Q: The target is the transcriptional regulator BetI from Eubacteriales, and the binder is a 67-residue minibinder.
Target sequence: MRERIIAALTELSYTRGFYNCTMDELAGQAGMSKRTVYRYFSSKEEIIEAVLDQFMSKVACGIERIVNEGKNPAEMLADLVKHLTQTGGRLINPLVLQDLRVHYPHFWVKIEDFRREKIQHFLKLVMAKKEYARDIQPQVFIAAFLASIQAVLNPDFILDNGLTFDRAAGQLVEIFTYGLLGRSSTG
Starting binder sequence: MEELYRILDEMRRELMGSSGEERVRIAERYRRRILELAERHPDDPHMETGKILQGLTALIFLFWSFN

Predicted starting complex, target first:
């Protein structure tokens, strides 16, 4: 029963996000009465937390599995991208992310902290012993990479500066690409 | 090296203006292209860096996107 309620909210979040989803819609999606839903959860916020905790648990387990498999760095990163795609499909969408930021900031902070901690840990393992085409210490690159993402791929920063995610992300990617590969001899 | 830069630049440009599921397909297509390029240049040290950059680019657009 509890798992059906979590699955129902996950499914509805794709078209409704979290804020505009009603308990009636959730109960209908779960195939149960609203009274039955309240036997398992005291509020919609408790259900949202359960959905997010399940997502974060699945991501963390996948990261541990990838690390334990011990493939080469590029393969580990490709496996992470694949895992995140498979795990986050319906949950990672504009409606959910906007609702978390605007209406559930404590959940937004929790997700942002999780993402930073897990990706930082993963990147340290993947990149710790790798020498790159340029003479750059991996620790310096990782620190700059994560700090730049936090500062630039920040919704408030993007909106305050009249940017879009795509433009900000694209420029960061360009910086990282030339930083690690360098420029052509004529450029 | 110039082909590597071109492939990475093309990936970046295609990801800009794409959405959710489309980004997944783009990322996988460019991963395959980088692997094929690396097979043609087995002694080029830049190919491993290129694979990492492709993965980081995919990670940014797929995991950090809020639209």
């Amino acid at each position: 029963m509890r798992e059906r309620i979590i699955a129902a909210l996950t499914e509805l979040s794709y078209t409704r996000g979290f804020y505009n989803c009603t308990m009636d819609e959730l109960a209908g999606q779960a195939g149960m009465s609203k009274r039955t839903v309240y036997r398992y959860f005291s509020s919609k916020e408790e259900i949202i937390e359960a959905v997010l905790d399940q997502f974060m648990s699945k991501v963390a387990c996948g990261i541990e599995r990838i690390v334990n498999e011990g493939k080469n760095p590029a393969e580990m990163l490709a496996d992470l991208v694949k895992h995140l795609t498979q795990t986050g499909g319906r949950l990672i969408n504009p409606l959910v992310l906007q609702d978390l930021r605007v209406h559930y900031p404590h959940f937004w902070v929790k997700i942002e902290d999780f993402r930073r901690e897990k990706i930082q840990h993963f990147l340290k393992l993947v990149m710790a012993k790798k020498e790159y085409a340029r003479d750059i210490q991996p620790q310096v690159f990782i620190a700059a990479f994560l700090a730049s993402i936090q500062a630039v791929l920040n919704p408030d920063f993007i909106l305050d500066n009249g940017l879009t995610f795509d433009r900000a992300a694209g420029q960061l990617v360009e910086i990282f690409t030339y930083g690690l590969l360098g420029r052509s001899s004529t450029g | 090296m110039e082909e590597l830069y071109r492939i990475l630049d093309e990936m970046r440009r295609e990801l800009m203006g794409s959405s959710g599921e489309e980004r997944v397909r783009i990322a996988e297509r460019y991963r395959r292209r980088i692997l094929e390029l690396a097979e043609r240049h087995p002694d080029d040290p830049h190919m491993e860096t290129g694979k990492i950059l492709q993965g980081l680019t995919a990670l940014i657009f797929l995991f950090w996107s809020f639209n």
All structures and binding effects here are computed, not measured, and may be wrong. The template is the best design so far, at first the starting one. The first variant carries F61R and F63M, both in the binder's helix 3. What do they do?

A: F61 lies against the target's F165 and A169. F63 sits among the target's L84, I92, R115 and I119, and its backbone hydrogen-bonds to R115. The calculation strongly disfavors the variant, so the template stays. The model finds no reliable placement for it, leaving no new contacts to read. One likely factor is R61, which brings a charge to a greasy patch, but the pair can't be separated.

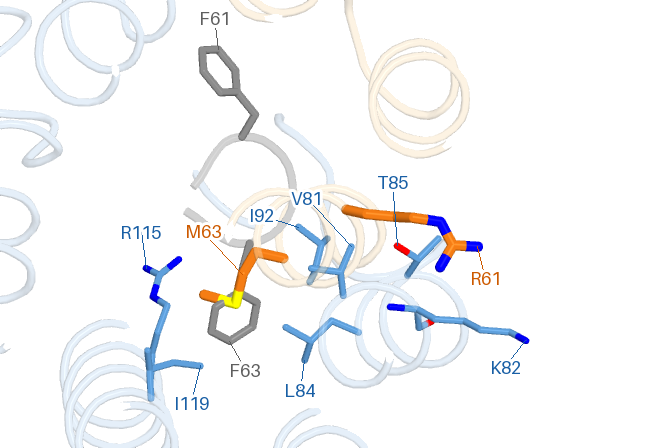
F61R and F63M, with the variant laid onto the earlier design's pose: old side chains gray, new ones orange, and target residues V81, K82, L84, T85, I92, R115 and I119 blue. The close-ups each come from a single predicted structure, whose polar contacts are dashed; the text goes by what most predictions agree on, which may be fewer bonds.

Q: The next variant has F61V and N67F. What was there before?

A: F61 covers the target's F165 and A169, as before. N67, at the end of the C-terminal loop, only grazes the target's P94 and F165. In silico this variant underperforms the template by a wide margin and is dropped. Again the pose can't be trusted. Valine is greasy but smaller than phenylalanine and not aromatic, so it may cover F165 less well; N67F could also share the blame.

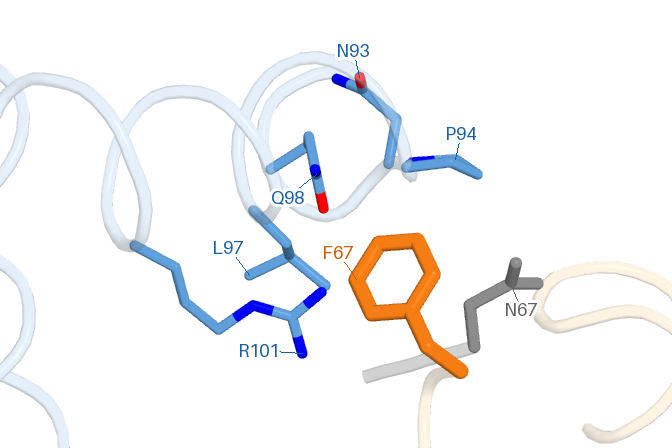
N67F, with target residues N93, P94, L97, Q98 and R101.

Q: Now R12P in helix 1, together with L59A in helix 3?

A: R12 reaches the target's G170, V173 and E174. L59 has only light contact with the target's L77, L80, V81, L84 and I119. Predicted affinity falls sharply, and the template is kept. No dependable pose comes out. Proline fits poorly inside a helix, so R12P may disturb helix 1 as well as removing a positive charge near E174, though L59A also trims a greasy side chain.

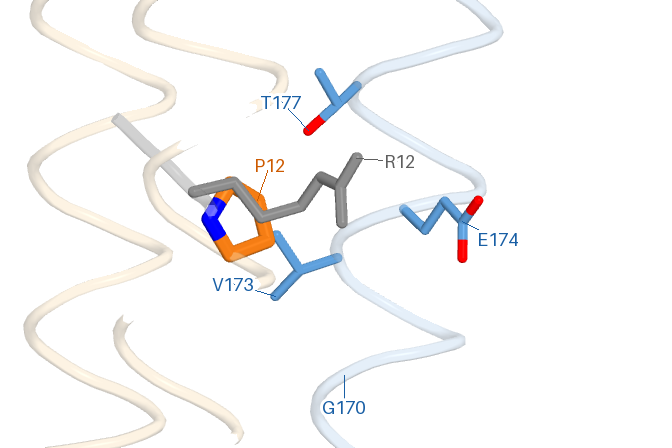
R12P, with target residues G170, V173, E174 and T177.

Q: What about Q54W in helix 3 with W64F in the loop after it?

A: Q54 has no lasting contact with the target. W64 lies against the target's R115, I119, I149 and L153. This variant outperforms the template in silico, so both mutations are carried forward. W54 now covers the target's A78 and V81, while F64 keeps R115, I119 and I149 but lets go of L153. The binder's I60 picks up L153, A169 and V173. A plausible reason is that a large aromatic at 54 buries greasy surface that glutamine left open.

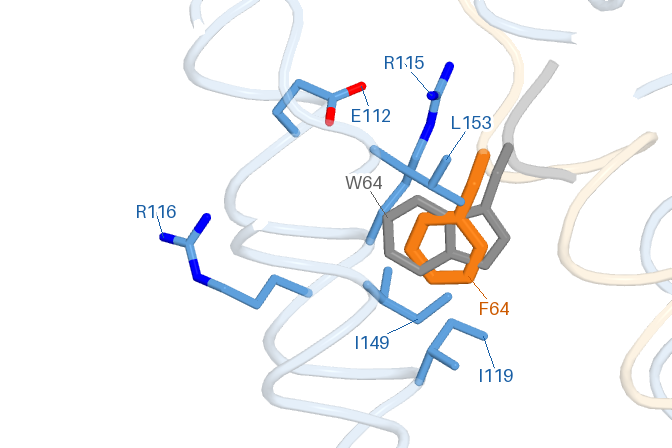
W64F, with target residues E112, R115, R116, I119, I149 and L153.

Q: On that new template, E21D in helix 2 and F61T in helix 3?

A: E21 rests against the target's Y14, and F61 still covers the target's F165 and A169. The calculation disfavors the variant, and the template stands. D21 merely grazes Y14, and T61 has no stable contact. The binder's I60 also loses the target's L153. L59 gains I119 and S65 gains a hydrogen bond with D166, apparently without making up the difference. Threonine is small and partly polar, a likely poor stand-in for phenylalanine against F165.

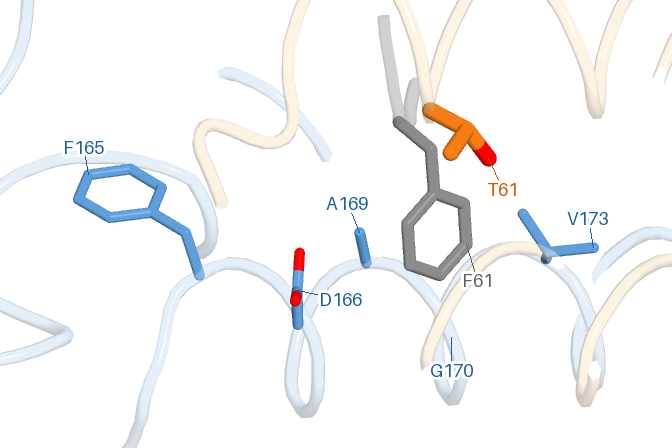
F61T, with target residues F165, D166, A169, G170 and V173.

Q: E21Q and R31F, both in helix 2?

A: E21 contacts the target's Y14, and R31 just reaches the target's A78. Predicted affinity falls, so neither mutation is kept. Yet Q21 moves over to the target's R90, F31 sits more firmly on A78, and the binder's F66 gains N154. These contacts don't explain the loss.

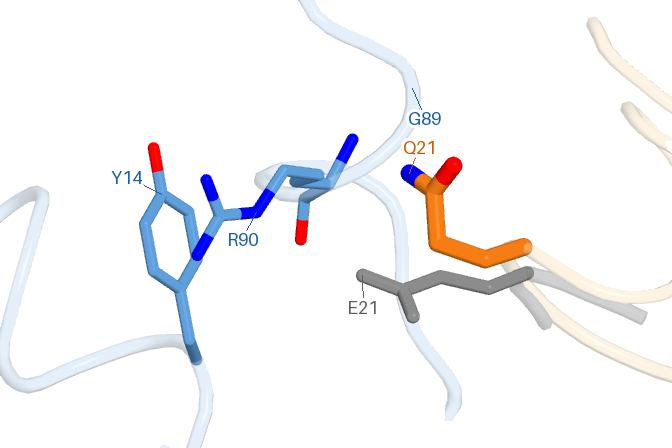
E21Q, with target residues Y14, G89 and R90.

Q: M16D, in the loop after helix 1, with R31V?

A: M16 lies against the target's D166 and G170; R31 has its slight contact with A78. The variant underperforms badly in silico and is set aside. Its pose is too uncertain to give contacts. Aspartate would put a negative charge beside the target's own negative D166, a likely source of repulsion, though R31V changes at the same time.

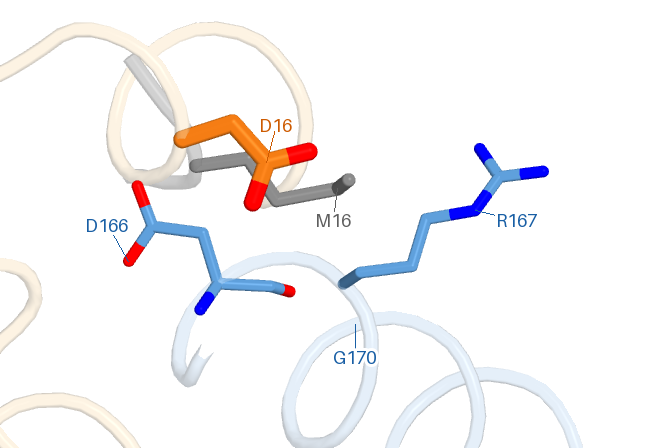
M16D, with the variant laid onto the earlier design's pose and target residues D166, R167 and G170.

Q: Next, W54I and L56V, both in helix 3?

A: W54 covers the target's A78 and V81. L56 fills a space between the target's L77, F141 and F145. The calculation disfavors this variant strongly, and the template remains. I54 finds no lasting contact, and V56 keeps only F145. Farther off, the binder's Y5 loses contact with G182 and a hydrogen bond to the backbone of R183, and M16 loses G170. Both replacements are smaller, so the likely cost is lost greasy contact.

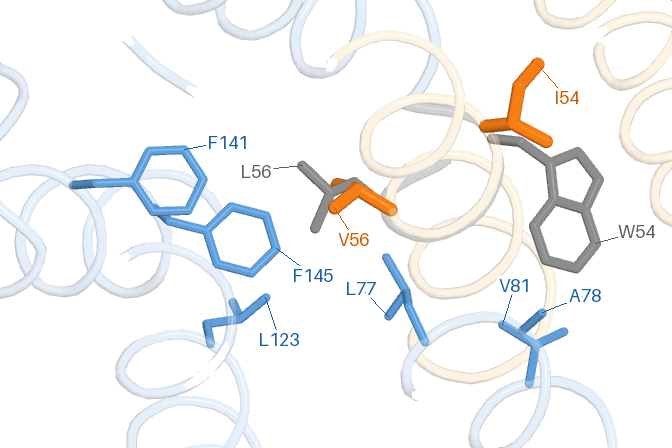
W54I and L56V, with target residues L77, A78, V81, L123, F141 and F145.

Q: R12K in helix 1 and F66I in the C-terminal loop?

A: R12 spans the target's G170, V173 and E174, while F66 touches the target's W108, P155 and F165. Predicted affinity stays about level, so the template is not replaced. K12 keeps G170 and V173 and forms a salt bridge with E174. I66 holds only P155, and the binder's I60 loses L153. Lysine keeps the positive charge facing E174, which may be why the change at 12 is tolerated.

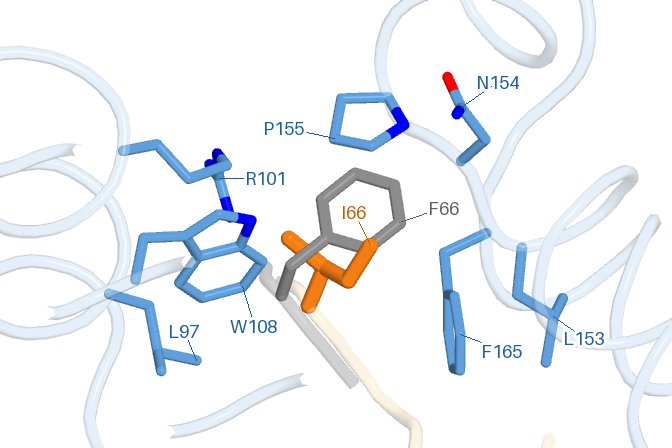
F66I, with target residues L97, R101, W108, L153, N154, P155 and F165.

Q: M1L at the N-terminus and G55M in helix 3?

A: M1 sits on the target's L181. G55 has only faint contact with the target's L77 and V81. In silico the variant falls far short of the template and is not kept. L1 still meets L181, and M55 reaches the target's L77, L123 and V126. I52 gains Y132 and W54 gains L77, but Y5 loses G182, R12 loses E174 and M16 loses G170. Methionine is much bulkier than glycine, so it may push the binder out of its preferred fit.

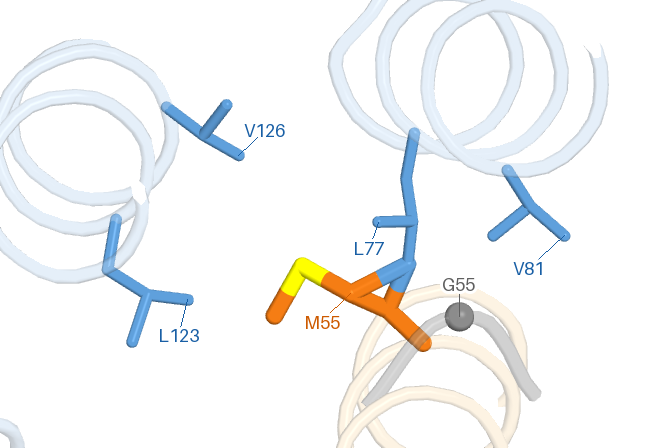
G55M, with target residues L77, V81, L123 and V126.

Q: H46R, near the start of helix 3, and F66P in the C-terminal loop?

A: H46 lies against the target's A133 and L181, and F66 against W108, P155 and F165. The calculation favors this variant, and both mutations join the template. R46 now only skims L181, and P66 keeps just F165. Elsewhere, I52 gains Y132, L59 gains I119 and F63 gains V81, while I60 loses V173. Since the mutated positions themselves lose contact, the contacts don't clearly explain the gain, and neither mutation can be given the credit.

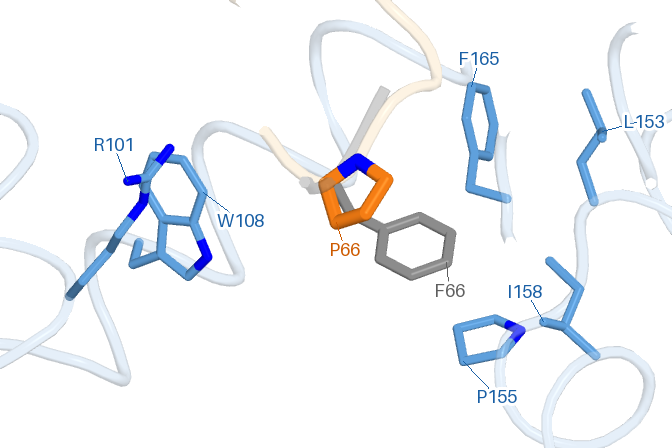
F66P, with target residues R101, W108, L153, P155, I158 and F165.

Q: R23E in helix 2 and L53F in helix 3?

A: R23 forms a salt bridge with the target's D166. L53 nestles against the target's T177, L180 and L181. Predicted affinity drops steeply, and the template holds. The model gives no trustworthy pose. Glutamate turns an attraction to D166 into a likely repulsion, although the larger ring at 53 may matter too.

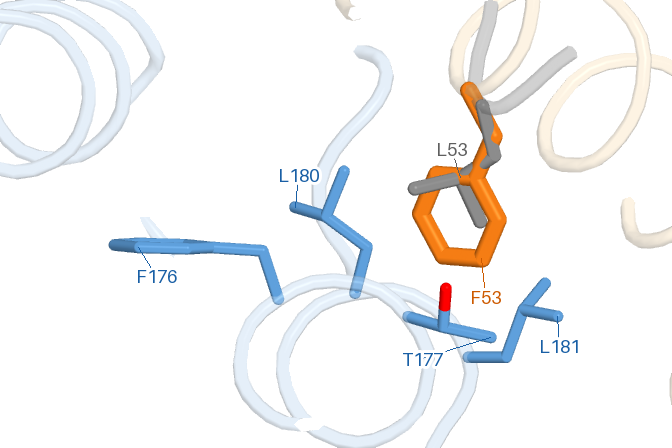
L53F, with the variant laid onto the earlier design's pose and target residues F176, T177, L180 and L181.

Q: L53I with L56W, both in helix 3?

A: L53 contacts the target's T177, L180 and L181; L56 contacts L77, L123, F141 and F145. The variant underperforms the template in silico and goes no further. I53 keeps all its neighbors. W56 keeps F141 and F145 and adds F176, but gives up L77 and L123. Tryptophan may simply be too large for the space leucine fills.

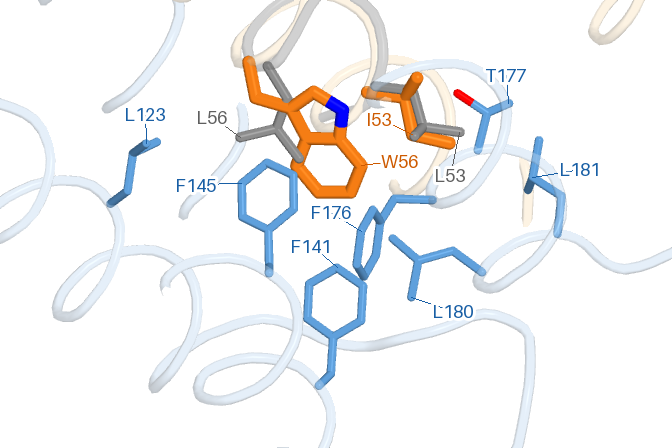
L53I and L56W, with target residues L123, F141, F145, F176, T177, L180 and L181.

Q: L4T in helix 1 and F64A in the C-terminal loop?

A: L4 rests on the target's L181. F64 lies among the target's R116, I119, I149 and F165. This one is heavily disfavored by the calculation, and the template is unchanged. T4 still meets L181, but A64 keeps only F165. The binder's M16 loses G170, L59 loses I119 and I60 loses L153. Alanine is probably too small to fill the space left by the phenylalanine, though L4T may add to the loss.

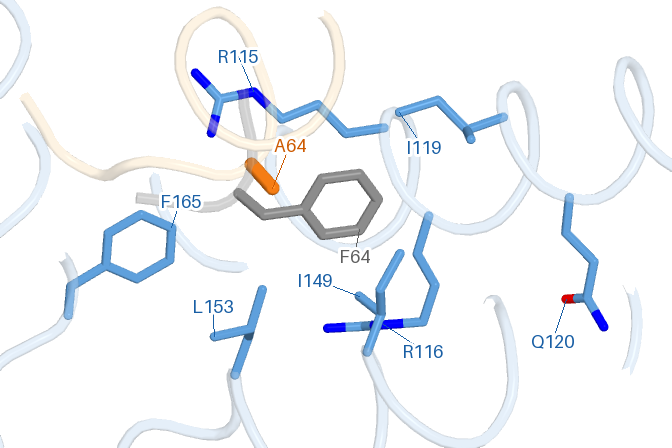
F64A, with target residues R115, R116, I119, Q120, I149, L153 and F165.

Q: R12S in helix 1 and G17D in the loop that follows?

A: R12 contacts the target's G170, V173 and E174, with a salt bridge to E174. G17 makes a backbone hydrogen bond to the target's D166. Predicted affinity falls, and the template stays in place. S12 only brushes V173, D17 has no stable contact, and M16 loses G170. New hydrogen bonds from S65 and N67 to D166 don't appear to compensate. The shift in charge is a likely cause: a positive group facing E174 is gone, and a negative one arrives near D166.

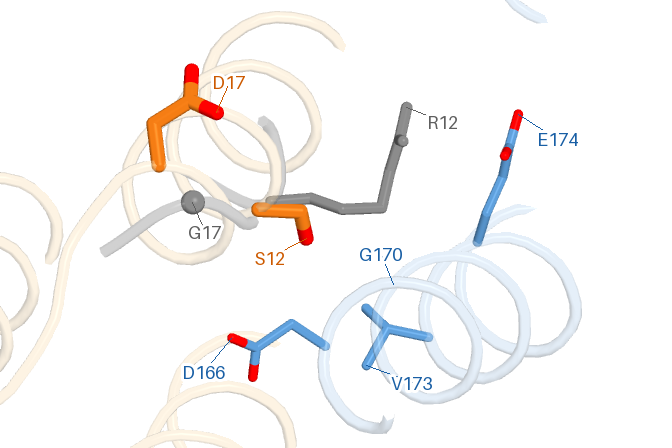
R12S and G17D, with target residues D166, G170, V173 and E174.

Q: L8H in helix 1 and E48I in helix 3?

A: L8 has a light touch on the target's T177 and L181, and E48 on N72 and A74. In silico the variant does far worse than the template, which is retained. H8 sits on L181, I48 reaches Y132 and A133, and F64 gains R115. Against that, Y5 loses its hydrogen bond to the backbone of G182, M16 loses D166 and L53 loses L180. Losses away from the mutated sites may outweigh the local gains, but the contacts don't show why they occur.

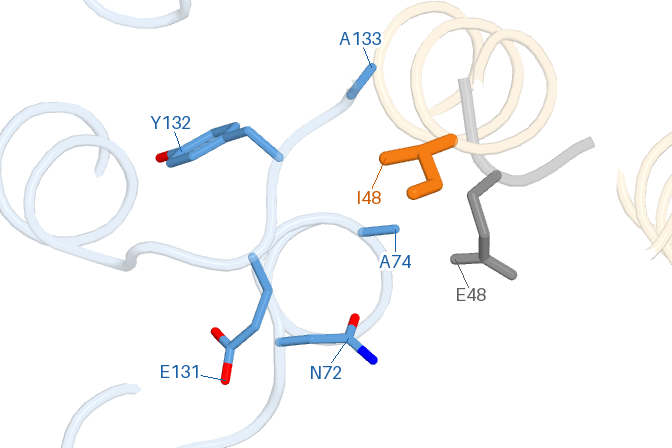
E48I, with target residues N72, A74, E131, Y132 and A133.

Q: Which design ends up best, and how does it compare with the start?

A: The best is the template carrying Q54W, W64F, H46R and F66P. The calculation favors it by a large margin over the starting design.
Final binder sequence: MEELYRILDEMRRELMGSSGEERVRIAERYRRRILELAERHPDDPRMETGKILWGLTALIFLFFSPN

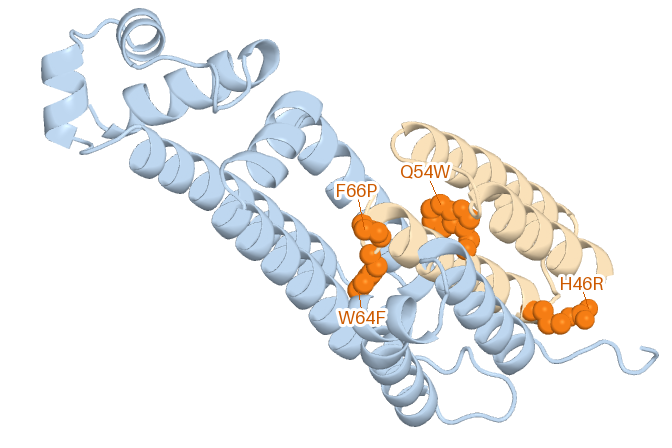
The whole final complex, target pale blue and binder pale orange, with the side chains that differ from the start shown as orange spheres.

Q: So what does this target want from a binder?

A: Every variant changes two positions at once, so these lessons are what the predictions favor, not proof about single residues.

Helix 3 carries most of the interface, and it needs well-sized greasy side chains. Leucine at 56 suits the space among the target's L77, L123, F141 and F145: variants with smaller valine or larger tryptophan there both lose. Phenylalanine at 61 suits F165 and A169, since variants with arginine, valine or threonine all fall behind. F63 and L53 look worth keeping, with less certainty. Tryptophan at 54 covers A78 and V81; it arrives in a favored pair, and a variant replacing it with isoleucine loses. At 64, phenylalanine does well in that same favored pair, while alanine appears in a losing one.

Charge matters along the edge formed by the target's D166 and E174. Position 12 favors a positive side chain: lysine holds level, while variants with proline or serine lose. Arginine at 23 pairs with D166. Negative residues at 16, 17 or 23 are best avoided, as each appears in a losing variant.

Bulk at 55 is also a risk, and so is proline within helix 1. Position 66 seems more forgiving: isoleucine appears in a level variant and proline in a favored one. Finally, added contacts alone are a poor guide, because several variants gain them and still lose predicted affinity.